An antibody approaching this site on a bacterial DUF2249 domain-containing protein faced a mixed chemical problem. Helical methionines and a valine offered nonpolar surface, neighboring glycine- and proline-containing loops offered backbone and rings, and several lysines added charges that would be costly to bury without a partner.

Target sequence: MSEIKKEPIEVPGATVPFFTYKIGETQYYEFDTSKCGPPEPMVNAMAGLKLIDGPDKKLVMINHKKPMGLLAKIEENYQIEEEALPDGRVKLVFGYKPGASEQAKLDDSHCEG

Starting antibody Fv: VH: QVQLVQSGAEVKKPGSSVKVSCKASGGTSRKYVDSWVRQAPGQGLEWMGWIYTTVDVTNYAQKFQGRVIITADESSNTAYMELNSLKSEDTAVYYCAKTVLPPAKPGEEPPNNIIDIWGQGTMVTVSS VL: DIVLTQTPLSLPVSLGDQASISCRSSQSLEDGLGNSWLHWYLQKPGQSPKLLIYKASELESGVPDRFSGSGSGTDFTLKISRVEAEDLGVYFCSQGSYNDGITFGAGTKLELK

Folding the sequences together gives this model.
């Protein structure tokens, strides 16, 4: 498991490096904002969530604490697993919800008129 | 050097809407978050929300959720804040501000200067 | 929401005095690396706010060294070692470490006796 090779990937609008790797049939995209202050955790999470277009893709976020603002914004639209890391950081894994994740992208559309 | 110029003062009736513009000049390649902050007469500063147009993300303060719409037009370098269903307590000076985002790579030297650029403010008066 | 409480709300001084302003946060503003995401602004009469100190203790470029910031977690202090006329105005503390939003303190007016 320590043998998984993480490859760099360019993510539009990201302010931290992203990496991608595959485990079984699932493609993972990972970033770490644990050294960042606002608004970078939300900005990078939202940029990464645009990559999650099906059940075969997951986003991994590592942060210094639970990102309550982000979770309040998206928790109804994605499957979210949370894990406390031994060093006190948190790890969140966002998964696709058919219909709900697609609705989140439509609901993020600006409706100004 | 980036400068922010806002649209002029407005007088509005309760129940109406206002849309304030904020035009940036003297551009840079640095990444910015466009924030809107208001200040009622004799009062403190109140953050309304921000937009990061690169990923089309907005974040609104809970108090304004559902009443405020923040947008940006990158072709004209102009950000906008629209506040709907105006009340007398919305009388305030409205500021746009740009906040520099930190470096993209962890472990690189921190920026020696944080750029925090404010517009001149737009007075919006709501009275019947 | 995070609440920032500033004391005092008004600080009458004579030129040359030392001044001290407190800001207390309802929640910790530390990230996992020991940074405190608490900032200080000065708003002079008729002007927009101007950043003085970021991340609790870092002076913005061009800010005189008579200004200093200290504190961590929830309790923060701005000090002016010798007040000059150009220092008069309203000082605001600000945070952006929680909920990816921004909060301001109510302000402290530094004014002549």
């Amino acid at each position: 498991m320590s043998e998984i090779k993480k490859e760099p990937i360019e993510v539009p609008g990201a302010t931290v490096p992203f990496f991608t790797y595959k485990i079984g049939e699932t493609q993972y995209y990972e970033f770490d904002t644990s050294k960042c202050g606002p608004p970078e955790p939300m900005v990078n999470a939202m940029a990464g969530l645009k990559l999650i277009d099906g059940p075969d893709k997951k986003l991994v976020m590592i942060n210094h604490k639970k990102p309550m603002g982000l979770l309040a914004k998206i928790e109804e639209n994605y499957q979210i697993e949370e894990e406390a890391l031994p060093d006190g950081r948190v790890k969140l894994v966002f998964g696709y919800k058919p219909g709900a994740s697609e609705q989140a992208k439509l609901d993020d559309s600006h409706c100004e008129g | 050097q980036v400068q922010l110029v806002q649209s002029g003062a407005e007088v509005k009736k309760p129940g109406s809407s206002v849309k304030v513009s904020c035009k940036a000049s003297g551009g840079t390649s640095r990444k910015y978050v466009d924030s809107w902050v208001r200040q009622a007469p004799g009062q403190g500063l109140e953050w309304m929300g921000w937009i990061y147009t690169t990923v089309d993300v907005t974040n609104y303060a809970q108090k304004f959720q559902g009443r405020v719409i923040i947008t940006a037009d990158e072709s004209s370098n102009t950000a906008y804040m629209e506040l709907n269903s105006l009340k007398s307590e919305d009388t305030a000076v409205y500021y746009c501000a740009k906040t520099v985002l930190p470096p993209a790579k962890p472990g690189e030297e921190p920026p020696n200067n944080i750029i925090d650029i404010w517009g001149q403010g737009t007075m919006v008066t709501v009275s019947s | 929401d995070i609440v920032l409480t500033q004391t005092p709300l008004s600080l009458p001084v004579s030129l040359g005095d030392q001044a001290s302003i407190s800001c207390r946060s309802s929640q910790s503003l530390e990230d996992g690396l020991g940074n405190s995401w608490l900032h200080w602004y000065l708003q002079k009469p008729g002007q927009s706010p101007k950043l003085l100190i970021y991340k609790a203790s870092e002076l913005e470029s061009g800010v005189p060294d008579r200004f200093s910031g200290s504190g961590s977690g929830t309790d923060f202090t701005l000090k002016i070692s010798r007040v000059e006329a150009e220092d008069l105005g309203v000082y605001f503390c600000s945070q952006g470490s929680y909920n990816d939003g921004i909060t301001f303190g109510a302000g402290t007016k530094l004014e002549l006796k």

Residues were numbered sequentially along each chain, not by an antibody convention. All structures and binding effects described here were computed rather than measured. Each design was compared with the baseline, the best sequence up to that point.

## Design 1

Light-chain Leu33Lys/Asp100Ile was predicted to weaken binding. Leu33 had rested against target Lys35, and Asp100 against target Met42. The new complex could not be modelled reliably, so repulsion between the two lysines remained only a plausible explanation.

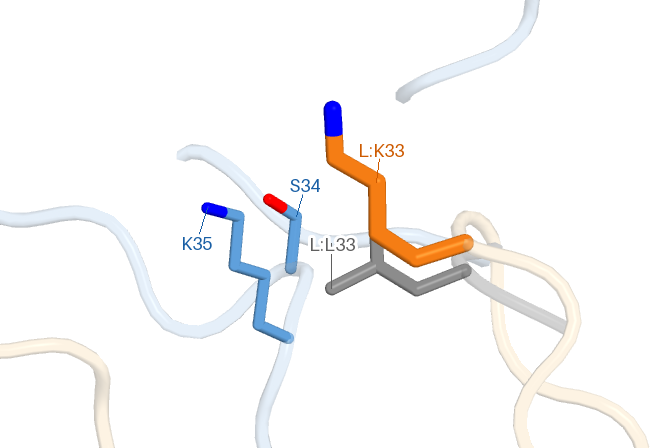
Light-chain Leu33Lys beside target Ser34 and Lys35, with the old side chain gray, the new one orange and target residues blue. Here and below, any dashes link polar atoms that lie close in one sampled model; a bond that most other predictions lack is treated as absent in the text.

## Design 2

Heavy-chain Leu101Ile with light-chain Leu33His was predicted to destabilize the complex greatly. Leu101 had lain against target Thr15 and Pro39, and Leu33 against target Lys35. Isoleucine branches closer to the backbone and may have fitted poorly, but no dependable structure emerged to show this.

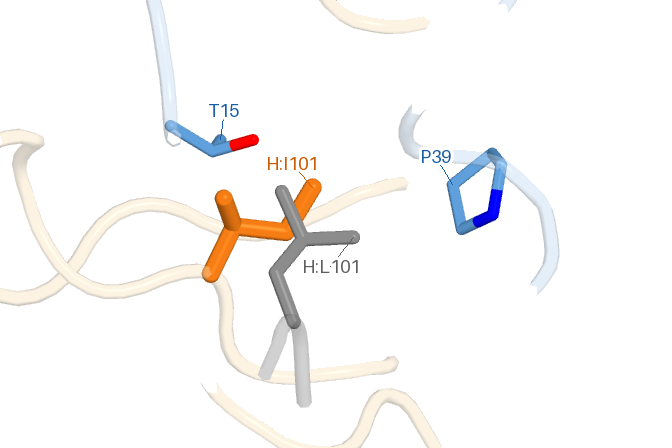
Heavy-chain Leu101Ile near target Thr15 and Pro39.

## Design 3

Heavy-chain Val33Ile/Tyr52Ser sharply weakened predicted binding. Val33 had only grazed target Pro39, whereas Tyr52 had covered target Gly13 and Val43 and hydrogen-bonded to the Gly13 backbone. The new contacts were uncertain, but serine probably lacked the reach for either job.

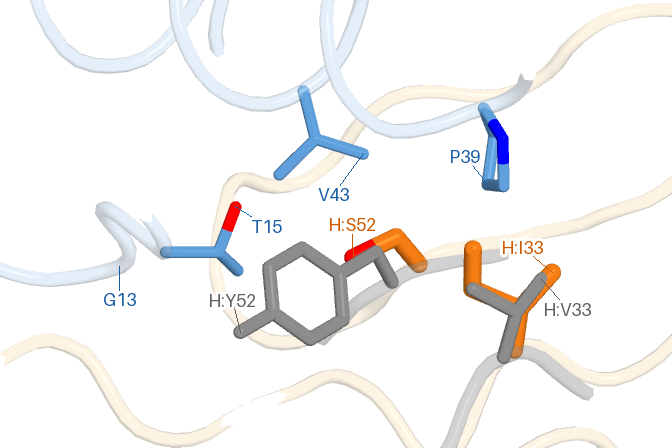
Heavy-chain Val33Ile/Tyr52Ser with target Gly13, Pro39 and Val43.

## Design 4

Pairing heavy-chain Tyr52Asn with light-chain Glu30Leu was predicted to destabilize the complex severely. Glu30 had merely brushed target His64, making the lost tyrosine the likelier cause. Asparagine can form hydrogen bonds but offers no ring for packing; its position here was unresolved.

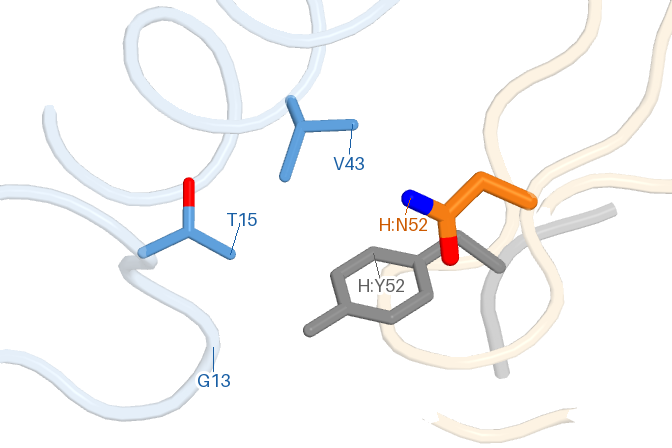
Heavy-chain Tyr52Asn beside target Gly13, Thr15 and Val43.

## Design 5

For heavy-chain Leu101Val with light-chain Asp31Thr, the prediction was much weaker binding. The shorter valine may have fallen short of target Thr15 and Pro39, while Asp31's contact with target His64 was also at risk. No trustworthy geometry was available to distinguish these possibilities.

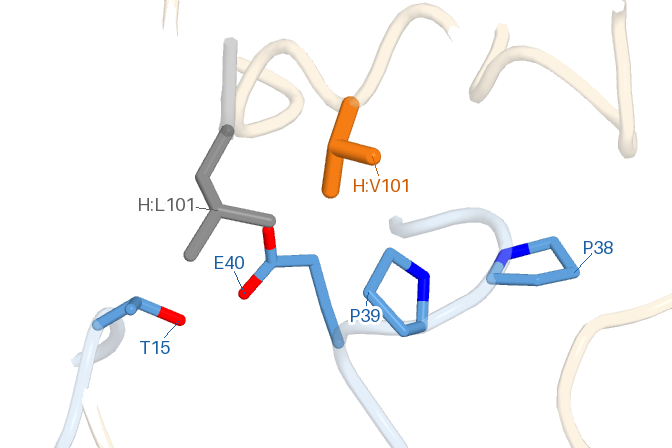
Heavy-chain Leu101Val near target Thr15, Pro39 and Glu40.

## Design 6

Light-chain Ser97Ala/Asp100Ile was predicted to destabilize the complex, leaving the starting sequence as the baseline. Ser97 had lightly touched target Pro38, and Asp100 had met target Met42; neither replacement could be placed with confidence. Sharing Asp100Ile with Design 1 cast suspicion on that swap without isolating it.

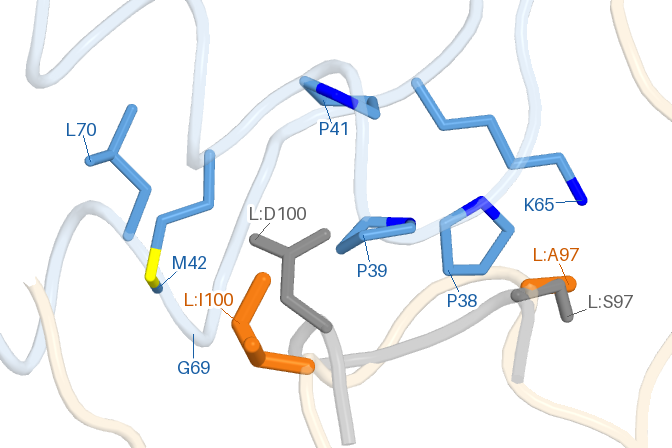
Light-chain Ser97Ala/Asp100Ile with target Pro38, Met42 and Lys65.

## Design 7

Heavy-chain Val55Ile with light-chain Ser97Asp was predicted to strengthen binding, and both swaps entered the baseline. Ile55 preserved the packing against target Ala47 and the hydrogen bond from its own backbone to target Lys50. Asp97 still skimmed target Pro38 and now also target Lys65, whose positive charge may have suited the carboxylate.

Elsewhere, heavy-chain Val57 and Leu101 gained contacts with target Leu106 and Val43, respectively, and light-chain Asn99 formed a backbone-to-backbone hydrogen bond with target Gly69. The benefit may therefore have involved a wider settling of the interface.

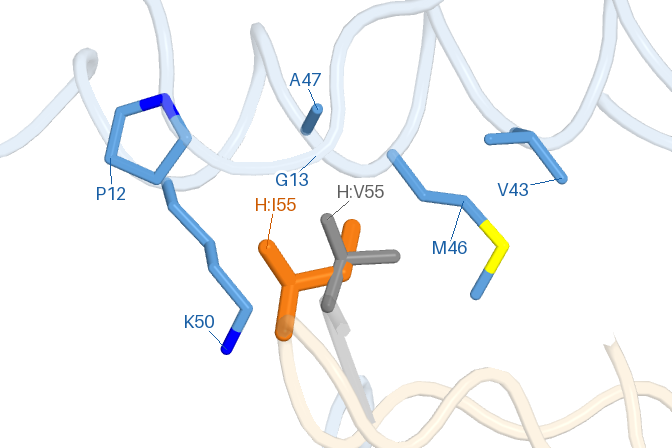
Heavy-chain Val55Ile beside target Met46, Ala47 and Lys50.

## Design 8

Combining heavy-chain Thr54Leu with light-chain Tyr98Asn was predicted to stabilize the complex, and both were carried forward. Leucine packed against target Gly13, which threonine had scarcely reached. Asn98 kept contact with target Pro41 but surrendered the tyrosine's contacts with target Pro38, His64 and Lys65, including a hydrogen bond to His64.

Light-chain Asn99 gained packing against target Met68, while heavy-chain Val57 lost target Leu106. Better packing may have offset the losses, although the contacts alone did not clearly explain the gain.

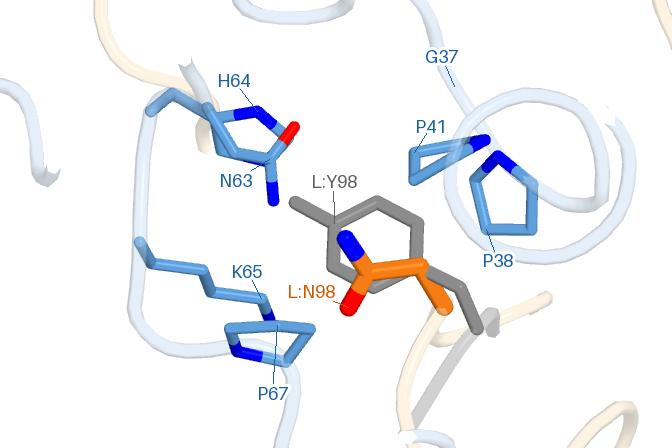
Light-chain Tyr98Asn among target Pro38, Pro41, His64 and Lys65.

## Design 9

Heavy-chain Asn113Lys with light-chain Asn99Val weakened predicted binding. Asn113 had hydrogen-bonded to target Glu40 and the target Gly37 backbone; lysine found no lasting partner, despite a charge complementary to glutamate. Asn99 had bonded to the backbone of target Met68 and Gly69, whereas valine made only glancing contacts. Lost hydrogen bonds at either position could have explained the result.

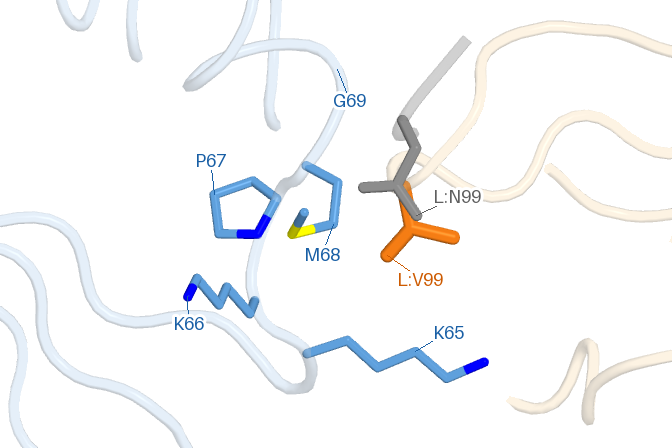
Light-chain Asn99Val alongside target Lys65 through Gly69.

## Design 10

Heavy-chain Tyr52Phe/Leu101Trp was predicted to weaken binding greatly. Phenylalanine removed the hydroxyl suited to bonding with target Gly13, and tryptophan added bulk where leucine had fitted against target Thr15, Pro39 and Val43. Either could have been costly, but the modelled arrangement was too uncertain to tell.

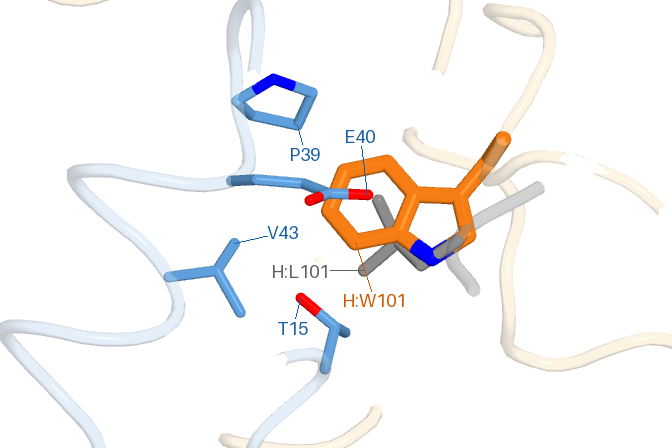
Heavy-chain Leu101Trp near target Thr15, Pro39 and Val43.

## Design 11

With heavy-chain Tyr52His/Leu101Phe, a large destabilization was predicted. Histidine's shorter reach may have compromised the bond to target Gly13, and phenylalanine's rigid ring may have crowded the leucine site. Without a reliable structure, both explanations remained inferences.

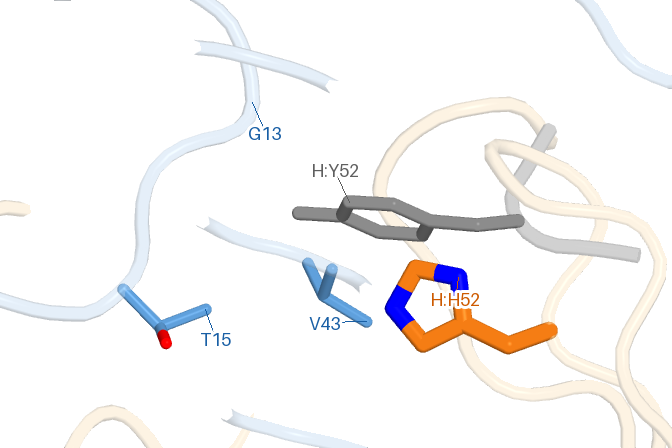
Heavy-chain Tyr52His with target Gly13, Thr15 and Val43.

## Design 12

Heavy-chain Asp56Tyr/Pro110His left predicted binding essentially unchanged and was not adopted. Position 56 traded a hydrogen bond to target Ser109 for packing against target Cys111. His110 reached target Cys36, where proline had made no persistent contact. These changes may have cancelled out.

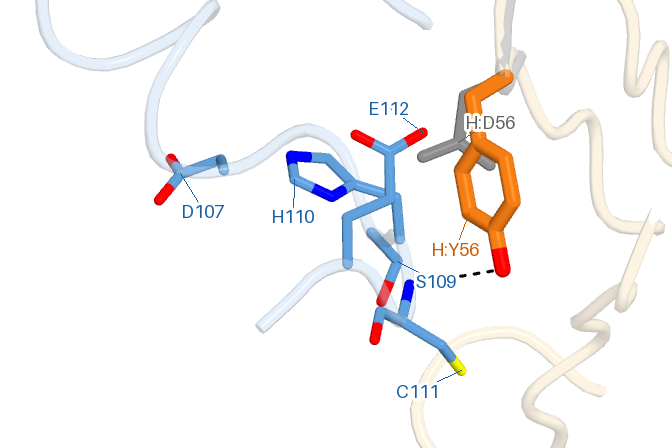
Heavy-chain Asp56Tyr near target Ser109 and Cys111.

## Design 13

Heavy-chain Lys31Tyr with light-chain Gly32Ala was predicted to strengthen binding and became the baseline. Tyrosine exchanged lysine's hydrogen bond to the target Ala14 backbone for packing against target Gly13. Gly32 had only grazed target His64, but alanine nestled against target Ser34 and formed a backbone-to-backbone hydrogen bond with it, perhaps helped by reduced loop flexibility. Together, these gains apparently also outweighed the loss of heavy-chain Asn113's bond to target Glu40.

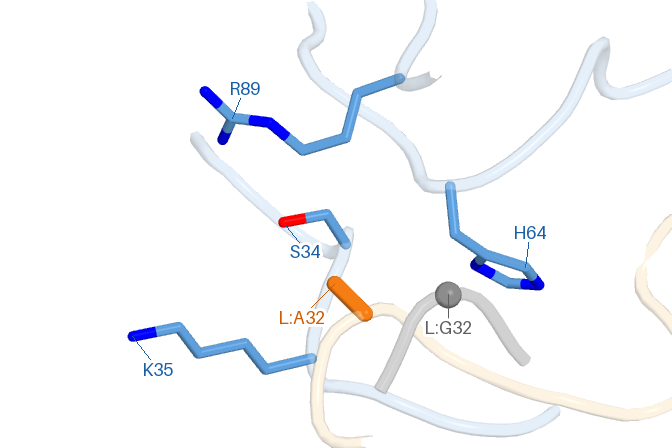
Light-chain Gly32Ala beside target Ser34, Lys35 and His64.

## Design 14

Heavy-chain Tyr31Thr/Val33Ile was predicted to destabilize the complex greatly. Threonine lost the ring's contact with target Gly13, while isoleucine, like valine, met target Pro39. Hydrogen bonds gained by heavy-chain Thr58 and Asn113, to target Asp108 and Glu40 respectively, did not compensate. Lost aromatic packing was one possible cause; crowding by Ile33, also present in Design 3, was another.

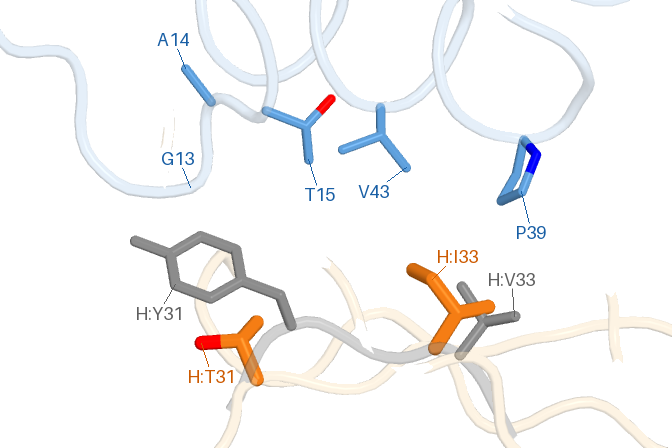
Heavy-chain Tyr31Thr/Val33Ile with target Gly13, Ala14 and Pro39.

## Design 15

Heavy-chain Asn113Ser with light-chain Trp37Phe made little difference to predicted stability, so the baseline stood. Serine hydrogen-bonded to target Glu40, which asparagine no longer engaged. Phenylalanine retained target Cys36 and Gly37 but exchanged target Pro38 for His64, suggesting that a smaller ring could serve in this pairing.

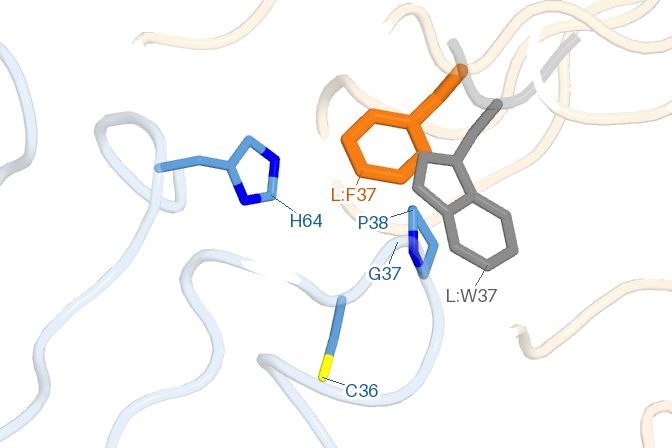
Light-chain Trp37Phe among target Cys36, Gly37, Pro38 and His64.

## Design 16

Heavy-chain Ala104Pro with light-chain Asp31Thr was predicted neither to strengthen nor to weaken binding appreciably, and was not kept. Proline, which has no backbone NH, replaced alanine's backbone hydrogen bond to target Thr15 with packing along target Ala14 through Val16. Thr31 settled against target His64, which aspartate had only brushed, and light-chain Asn98 gained a backbone bond with target Met68. The tolerance of Asp31Thr here pointed toward heavy-chain Leu101Val as the liability in Design 5, although the backgrounds differed.

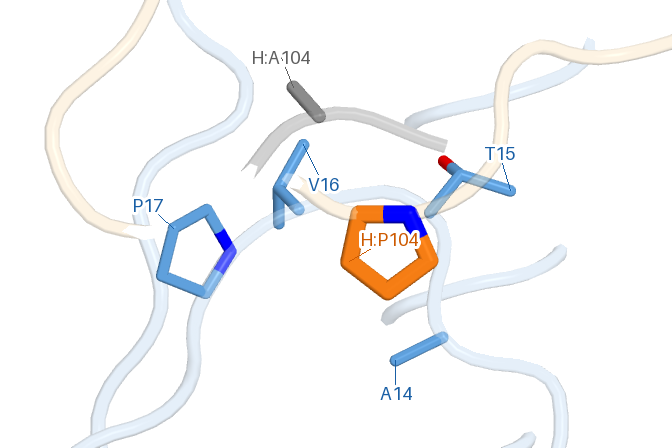
Heavy-chain Ala104Pro alongside target Ala14 through Pro17.

## What the predictions favored

Design 13 was the best overall, with far stronger predicted binding than the start. It carried heavy-chain Lys31Tyr/Thr54Leu/Val55Ile and light-chain Gly32Ala/Ser97Asp/Tyr98Asn.

Final sequence: VH: QVQLVQSGAEVKKPGSSVKVSCKASGGTSRYYVDSWVRQAPGQGLEWMGWIYTLIDVTNYAQKFQGRVIITADESSNTAYMELNSLKSEDTAVYYCAKTVLPPAKPGEEPPNNIIDIWGQGTMVTVSS VL: DIVLTQTPLSLPVSLGDQASISCRSSQSLEDALGNSWLHWYLQKPGQSPKLLIYKASELESGVPDRFSGSGSGTDFTLKISRVEAEDLGVYFCSQGDNNDGITFGAGTKLELK

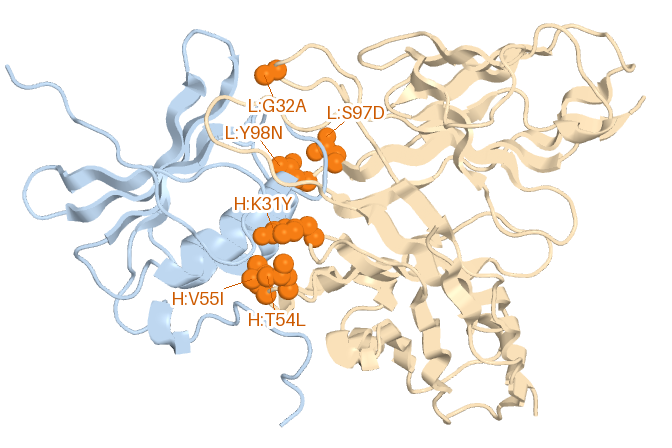
The whole final complex, with the target pale blue, the binder pale orange and side chains differing from the start as orange spheres.

The predictions favored aromatic and aliphatic heavy-chain side chains over the target's nonpolar surface: Val33, Trp50 and Leu101 around target Pro39, with Ile55 and Val57 against target Ala47 and Met46. Heavy-chain Tyr31, Tyr52 and Leu54 covered target Gly13, with Tyr52 also supplying a hydrogen bond.

Polar recognition came partly through the target backbone, with heavy-chain Ala104 bonding to target Thr15, light-chain Ala32 to target Ser34, and light-chain Asn99 to target Met68 and Gly69. An acid suited light-chain position 97, which formed a salt bridge with target Lys65 in the final model.

Because swaps came in pairs, individual preferences remained inferences. The predictions most consistently favored keeping heavy-chain Tyr52 and Leu101 and avoiding isoleucine at heavy-chain position 33. More tentatively, they favored leaving light-chain Leu33 alone and avoiding branched nonpolar replacements for light-chain Asn99 and Asp100.